Fitting an antibody to the helical surface of an immunity 63 family protein

The site on this immunity 63 family protein from Lactiplantibacillus poses a problem of mixed chemistry. Its helices display acidic and basic side chains among aromatic and aliphatic ones, so a binder must cover the nonpolar patches without burying a charge that has no partner. Every structure and effect on binding described here is a model's prediction, presumably a reasonable guess, and none has been measured.

The target sequence is: MYSERGTENTHNVTDNLFEITYWVISSITDTLAIAYMRAHISSNQTQRKVIFDQKLRLLSMVGENYKKAGEIEISEGLKTAPL

The starting binder, an antibody Fv, is: VH: EVQLVESGGGLVQPGGSLRLSCAASGYTIRKSDIHWVRQAPGKGLEWVGMIFPLFARTRFNPNFKDRFTISADTSKNTAYLQMNSLRAEDTAVYYCATLNKTLLGFDYWGQGTLVTVSS VL: DIQMTQSPSSLSASVGDRVTITCKSSQSLYNELNGIDVLAWYQQKPGKAPKLLIYWGDVLQSGVPSRFSGSGSGTDFTLTISSLQPEDFATYYCQQSYSHPYTFGQGTKVEIK

Predicted complex (target, then binder):
């Protein structure tokens, strides 16, 4: 975490709170998205694609900044575990 | 290209200490679970512990309680395993690995670093 | 702790053989909240790190040949290689991420006959 002299103190606190909140929400939406995939998988879709699409849909219902964070998280996970 | 590179292994006397590094490239460890897994020569795999660097949250196999600590330096994209009070039975290859949140499996592994503890 | 017991400890087989390896956990690995078994299988060749083959008990990791399959649920799991190839001679491990500490089976060495 980087901050310039005095101007980032309130911003750093807000970013830290968002990250904690996102991590909790991400964990919940992972569980819900996997459960959704198990109930709705079709023969012409990959399981991970269904999970990711549902996770992003759920995150967008919380807020656009959460959906954007979800896209970044999914992108990072695909670097070590490609589809 | 993703890489995990362990380093810092070597020969150490019983009772000694050693710090292993797990340097990551091609992805960012800050929001990734980084795990340490070891394998004694000719033996199976044993989970040592993990860190989630964003919150510095750690968990350990009780077998290593109070002797090992795990840390990360996100500015260097590197995790560390500090091993203290080493014993002969700690002789092993030490791997770092990522746990994927969706797969719930170790999707990427380094090649390991050998720690030998002998008198 | 969840104990993971593999059977057999070793086996000898020929290229083309069907091979089965079993893994039994001391507790159920089924997560009722999301409907998955939290069980993975790994392949390890001498001098190399383990490689993830199967997750959730029965789903193939990307890039793993279709001759590998996983089955079972709860406490009893099986890894099957339908037609053994020369590159499949290795040691295989099951592993649970259901609860800490994460634990591995003792391994099954598959050797050429």
């Amino acid at each position: 975490m980087y901050s310039e002299r005095g101007t980032e103190n309130t911003h750093n606190v807000t970013d830290n709170l968002f990250e904690i909140t996102y991590w909790v929400i991400s964990s919940i939406t992972d569980t819900l998205a996997i459960a959704y995939m198990r109930a709705h998988i079709s023969s012409n879709q990959t399981q991970r694609k269904v999970i990711f699409d549902q996770k992003l849909r759920l995150l967008s219902m919380v807020g656009e900044n959460y959906k954007k964070a979800g896209e970044i998280e999914i992108s990072e996970g695909l670097k070590t575990a490609p589809l | 290209e993703v890489q995990l590179v362990e380093s810092g292994g070597g020969l150490v006397q019983p009772g000694g200490s050693l710090r292993l590094s797990c340097a990551a490239s091609g992805y960012t460890i800050r929001k990734s679970d980084i795990h340490w897994v070891r394998q004694a020569p000719g033996k199976g795999l044993e989970w040592v512990g993990m860190i989630f660097p964003l919150f510095a949250r750690t968990r350990f196999n009780p077998n290593f309680k109070d002797r090992f600590t795990i840390s990360a330096d996100t500015s260097k994209n590197t995790a560390y395993l500090q091993m203290n009070s080493l014993r002969a039975e700690d002789t092993a290859v030490y791997y770092c690995a990522t746990l994927n949140k969706t797969l719930l499996g170790f999707d990427y592994w380094g090649q390991g670093t050998l720690v030998t503890v002998s008198s | 702790d969840i104990q993971m017991t593999q059977s057999p400890s070793s086996l000898s087989a020929s290229v083309g053989d069907r091979v089965t390896i079993t893994c039994k956990s001391s507790q159920s690995l089924y997560n009722e909240l999301n409907g998955i078994d939290v069980l993975a299988w790994y392949q390890q060749k001498p001098g190399k790190a383990p490689k993830l083959l199967i997750y959730w008990g029965d789903v193939l990791q990307s890039g793993v040949p279709s001759r590998f399959s996983g089955s079972g649920s709860g406490t009893d799991f099986t890894l099957t290689i339908s037609s053994l190839q020369p590159e499949d001679f290795a040691t295989y491990y099951c592993q649970q991420s259901y609860s800490h500490p994460y634990t591995f089976g003792q391994g099954t060495k598959v050797e050429i006959k």

Heavy-chain and light-chain residues carry the prefixes H: and L:, and target residues have none. Numbering is sequential along each chain. Each trial mutates the working design, meaning the best one so far.

The first trial combines H:L54Y in CDR-H2 with L:N34K in CDR-L1. The leucine lies against E19, and the asparagine against T31 and I34. Assuming the binder acquires both, the complex is predicted to be less stable. The new side chains keep the same partners, and L:W56 gains contact with I34. These contacts do not explain the decline, and the pair is dropped.

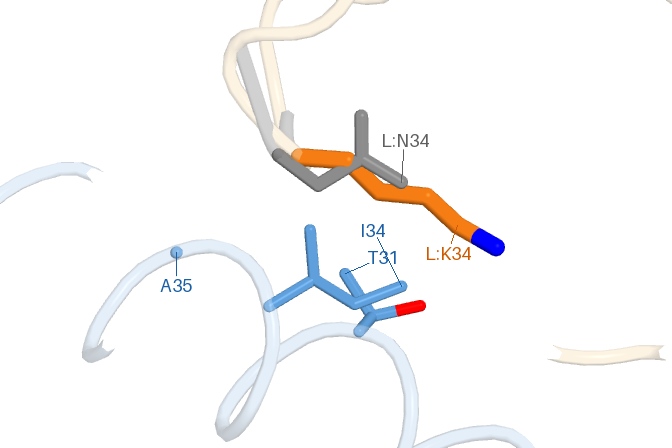
L:N34K beside T31, I34 and A35, with the old side chain gray, the new one orange and target residues blue. Dashes in these pictures mark polar contacts in a single prediction; the text goes by what most predictions agree on, which may be fewer bonds.

Trial 2 pairs H:K31T in CDR-H1, where the lysine forms a salt bridge with E19, with L:N34R, replacing the asparagine on T31 and I34. Predicted affinity improves, and both mutations enter the working design. H:T31 rests on W23, while L:R34 keeps the old packing and hydrogen-bonds to T31. H:T28 also settles against E76, and L:I36 against I34. In CDR-H3, H:K101 loses its bonds to S26 and D30 but escapes the like charge of K55. Closer packing may outweigh the lost salt bridges, though neither mutation can be credited alone.

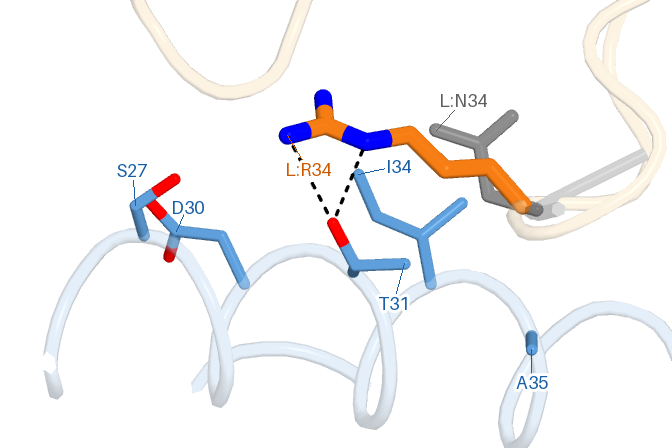
L:N34R with target residues S27, D30, T31, I34 and A35.

Trial 3 introduces H:Y108H in CDR-H3 and L:I36D in CDR-L1. The tyrosine contacts T80, and the isoleucine contacts I34 and R38. On this prediction, the pair would make binding much weaker. The aspartate forms a salt bridge with R38 but leaves I34, and the histidine only grazes T80. The hydrogen bonds from L:R34 to T31 and L:S62 to L83 also disappear. An exposed ion pair is probably poor compensation for these losses.

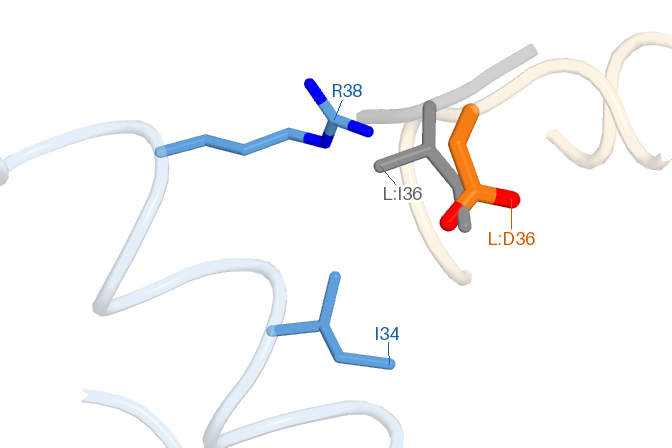
L:I36D with target residues I34 and R38.

Trial 4 makes L:R34G alone, at the arginine that hydrogen-bonds to T31 and lies along I34. Against the target, the glycine form is predicted to perform far worse than the working design. No reliable binding pose emerges. Glycine offers no side chain to cover this stretch of helix, and it may also loosen the loop.

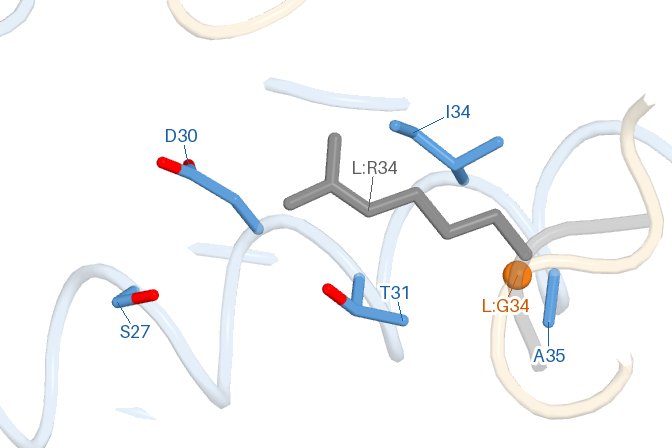
L:R34G with target residues S27, D30, T31, I34 and A35.

In trial 5, H:Y27R replaces the CDR-H1 tyrosine that rests on K79 and T80. Here, modelled binding gets much worse. The arginine finds no lasting partner, H:T28 loses E76, and H:V2 loses K79, despite new contacts from H:R30 to N16 and H:L54 to I20. An aromatic ring can lie along the hydrocarbon stem of K79, whereas another positive charge is plausibly repelled.

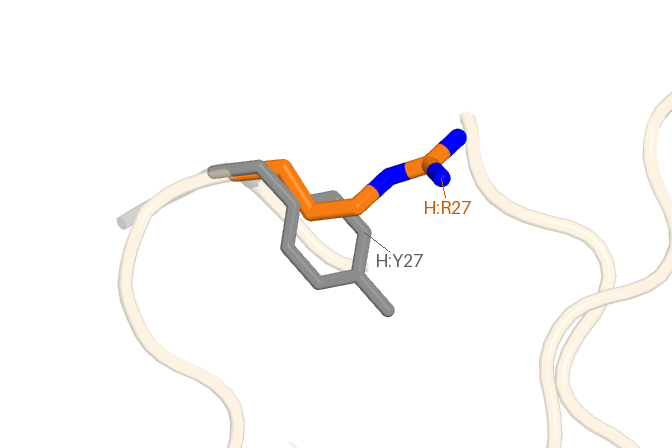
H:Y27R, with the old binder laid onto the new pose and no target residue near enough to draw.

Trial 6 makes L:V59T in CDR-L2, where the valine touches Q47. With this mutation the complex is expected to be more stable, and it is carried forward. The threonine only brushes R38 and Q47, so the contacts do not account for the gain. A hydroxyl in place of a methyl may simply suit this polar edge.

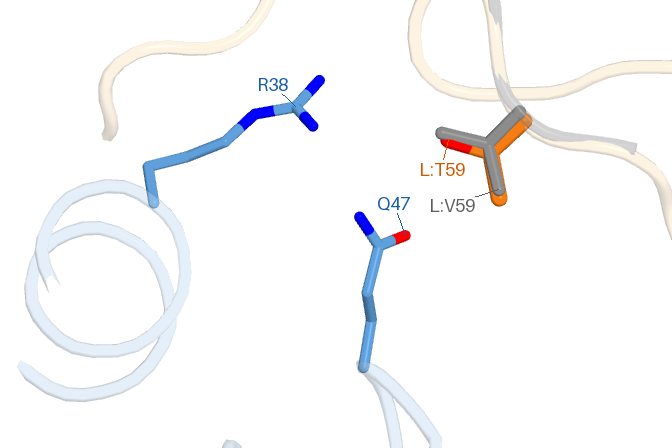
L:V59T with target residues R38 and Q47.

Trial 7 tests L:Y55E, at a framework tyrosine in marginal contact with R48. Predicted affinity worsens sharply. Although an acid might seem a natural partner for arginine, the model can no longer place the binder with confidence. The ring may support the neighbouring loops, a role that its slight target contact would not reveal.

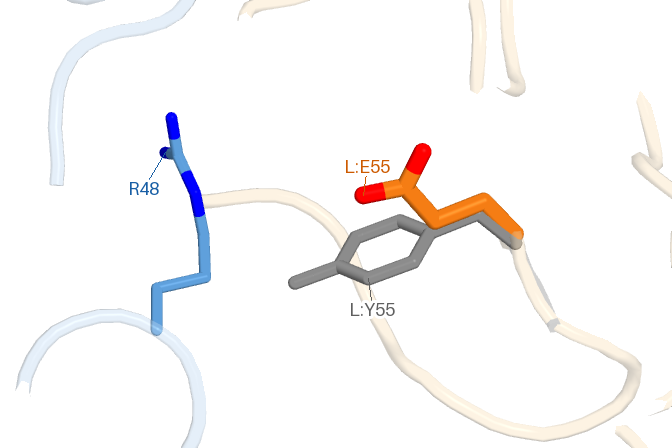
L:Y55E near R48, with the variant laid onto the earlier design's pose.

Trial 8 combines H:F55Y, at the CDR-H2 phenylalanine covering I20 and W23, with L:R34Q, at the arginine on T31 and I34. The calculation suggests that these would make binding much weaker. The binder shifts, the tyrosine holds no stable contact, and H:D107 lifts away from T80 and A81. Glutamine keeps the packing but not the hydrogen bond. The added hydroxyl may disturb a nonpolar patch, though both mutations could contribute.

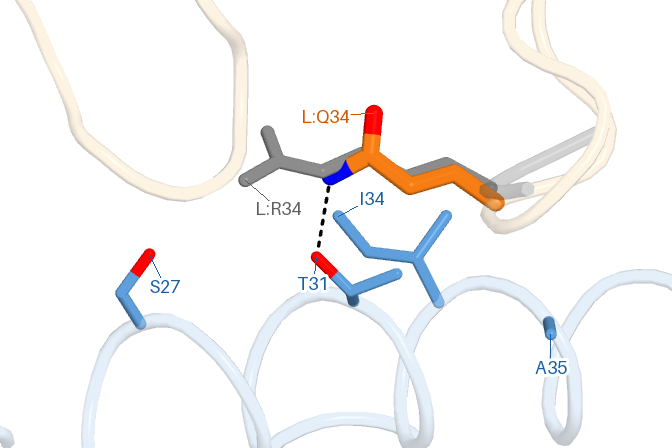
L:R34Q with target residues S27, T31, I34 and A35.

Trial 9 joins H:D107I in CDR-H3 to L:R34F. The aspartate hydrogen-bonds to T80 and lies against T80 and A81, while the arginine engages T31 and I34. This form is computed to perform far worse than the working design. Both replacements preserve the packing, L:F34 makes a backbone hydrogen bond with A35, and H:K101 returns to S26 and D30. However, both side-chain hydrogen bonds to the target's threonines are gone, suggesting that nonpolar bulk cannot replace them both.

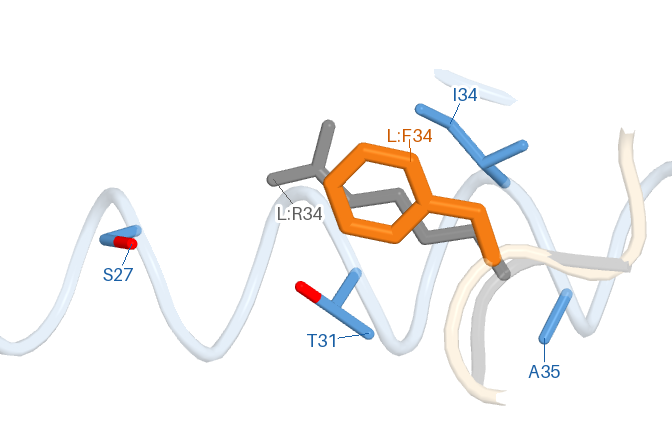
L:R34F with target residues S27, T31, I34 and A35.

Trial 10 makes H:L54I, at a leucine now touching E19 and W23, together with L:Y55D, at the tyrosine near R48. With these, predicted binding gets much worse. The model finds no convincing pose. The echo of L:Y55E makes the acid a likely cause, although the altered branching of isoleucine could also matter.

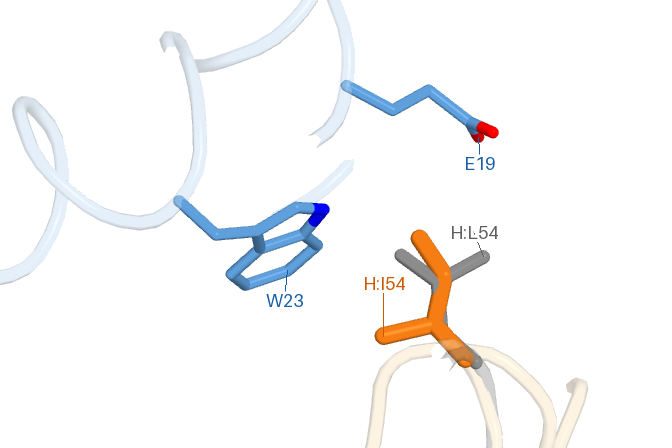
H:L54I near E19 and W23, with the variant laid onto the earlier design's pose.

Trial 11 pairs H:D33Y, at a CDR-H1 aspartate with no persistent target contact, and L:R34K, at the arginine on T31 and I34. Assuming the binder takes both, the modelled complex is more stable, and they join the working design. The tyrosine also stays clear of the target, and the lysine keeps the packing without the hydrogen bond. H:K101 leaves W23 and regains S26 and D30, again close to K55. Removing the aspartate may free H:K101, but that same arrangement accompanied the decline in trial 9, so the cause remains uncertain. Lysine at L:34, also present in trial 1, evidently does not decide the outcome alone.

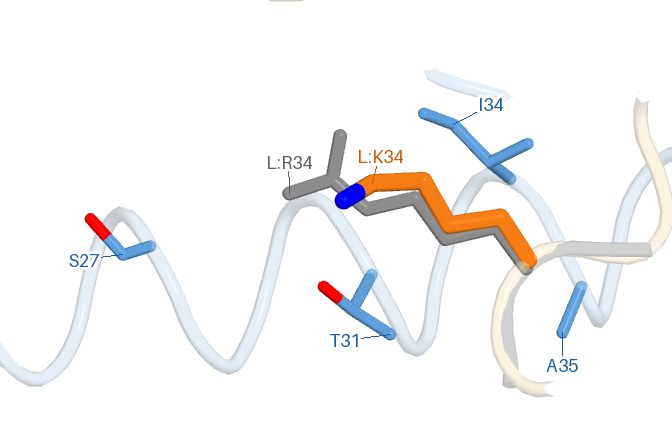
L:R34K with target residues S27, T31, I34 and A35.

Trial 12 revisits H:F55Y, at the ring on I20 and W23, alongside L:G35N, at a CDR-L1 glycine whose backbone hydrogen-bonds to R38. Predicted affinity worsens. The asparagine preserves that bond and adds packing on R38. The tyrosine stays on I20 and hydrogen-bonds to its backbone, but gives up W23. Both trials containing H:F55Y lose this aromatic contact, which hints that it matters, though neither isolates it.

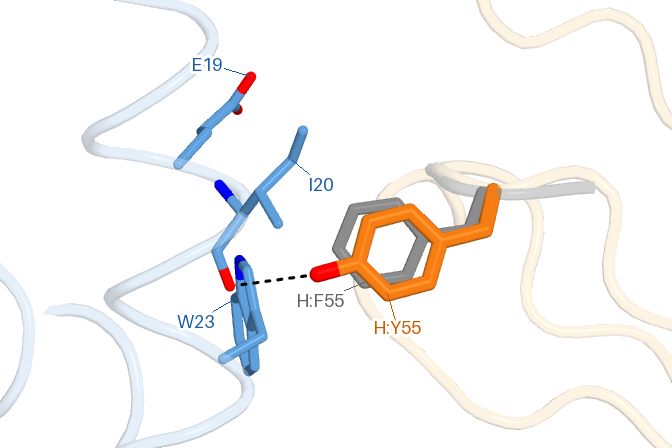
H:F55Y with target residues E19, I20 and W23.

Trial 13 makes L:I36P, at the isoleucine spanning I34 and R38. On this prediction, proline would make binding much weaker. It retains only R38, while L:K34 detaches from T31 and I34, and H:Y27 from K79. Like aspartate, proline fails to cover I34, and its constrained backbone probably also reshapes the loop.

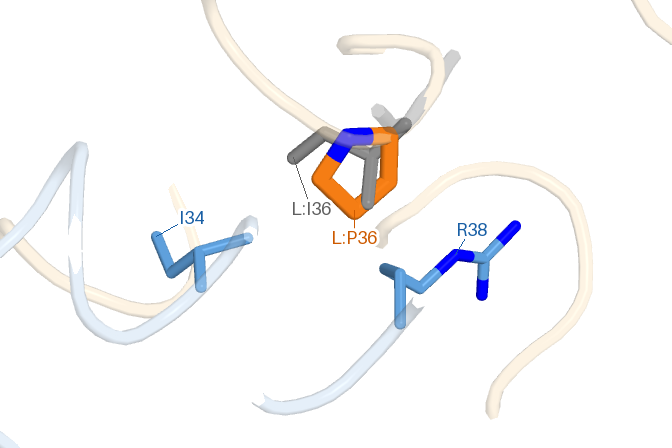
L:I36P with target residues I34 and R38.

Trial 14 combines H:R30W in CDR-H1 with L:L33M in CDR-L1. The arginine forms a salt bridge with E19, and the leucine skims T31 and A35. The resulting form is expected to perform far worse than the working design. Its placement on the target becomes uncertain. Tryptophan cannot balance the charge of E19, which is the likelier explanation, although the methionine is not tested separately.

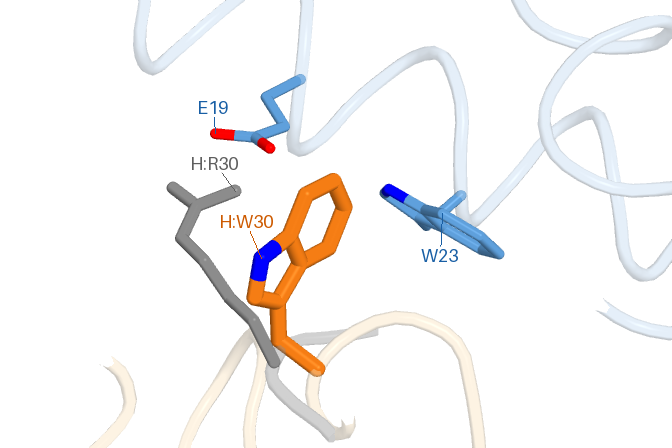
H:R30W near E19 and W23, with the variant laid onto the earlier design's pose.

Trial 15 tests H:T28L in CDR-H1, where the threonine touches E76 and hydrogen-bonds to it through the backbone. Computed binding stays about where it was, and the threonine is retained. Leucine loses the packing but keeps the hydrogen bond, suggesting that the main chain does most of the work here.

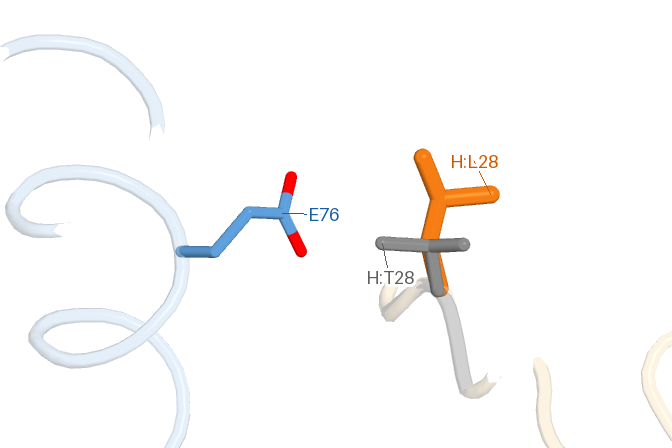
H:T28L with target residue E76.

Trial 16 pairs H:N100L in CDR-H3 with L:S62M in CDR-L2. The asparagine lightly touches R48, G77, T80 and A81, and the serine hydrogen-bonds to the backbone of L83. With both mutations, the complex is predicted to be far less stable. The leucine has no consistent contact, and methionine trades the hydrogen bond for packing on P82. The binder moves, bringing H:L103 against D30, I34 and I51 but pulling H:Y27 off K79 and T80. Small polar residues may help to hold the binder in register at the target's C-terminal end.

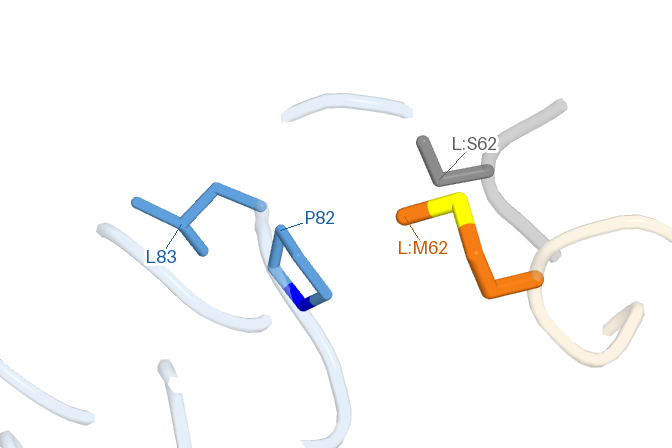
L:S62M with target residues P82 and L83.

The best design is therefore that of trial 11, which differs from the start by H:K31T, H:D33Y, L:N34K and L:V59T. Its interface is modelled with confidence, and it is predicted to bind far better than the starting antibody.

Its sequence is: VH: EVQLVESGGGLVQPGGSLRLSCAASGYTIRTSYIHWVRQAPGKGLEWVGMIFPLFARTRFNPNFKDRFTISADTSKNTAYLQMNSLRAEDTAVYYCATLNKTLLGFDYWGQGTLVTVSS VL: DIQMTQSPSSLSASVGDRVTITCKSSQSLYNELKGIDVLAWYQQKPGKAPKLLIYWGDTLQSGVPSRFSGSGSGTDFTLTISSLQPEDFATYYCQQSYSHPYTFGQGTKVEIK

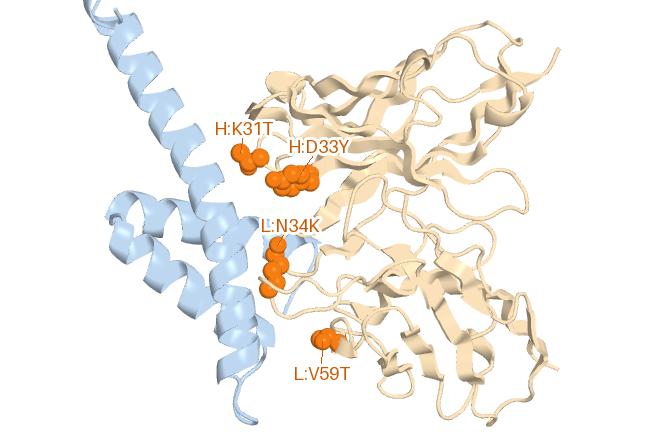
The whole final complex, with the target pale blue, the binder pale orange and the side chains that differ from the start as orange spheres.

For this target, the predictions favor nonpolar cover on the exposed helices, framed by well-placed polar groups. I20 and W23 are covered by H:F55, with H:F52, H:L54 and the small H:T31 also on W23. Around I34, the preference is for isoleucine at L:36 and a long basic side chain at L:34, while K79 and T80 favor an aromatic ring at H:27. L:W56, H:T102 and H:L103 cover the region around M37, R48 and I51, though they were never varied. The polar frame pairs H:R30 with E19, H:K101 with D30 and E73, and L:D58 with R38, and includes hydrogen bonds from H:D107 to T80 and L:S62 to L83. At the margins, H:28 tolerates leucine, and L:59 prefers threonine to valine.

The predictions disfavor glycine at L:34, proline at L:36, arginine at H:27 and an acid in place of L:Y55. Less certainly, because these mutations came in pairs, they also argue against adding a hydroxyl to H:F55, trading the packing on I34 for a salt bridge, or replacing the polar frame with hydrophobic bulk.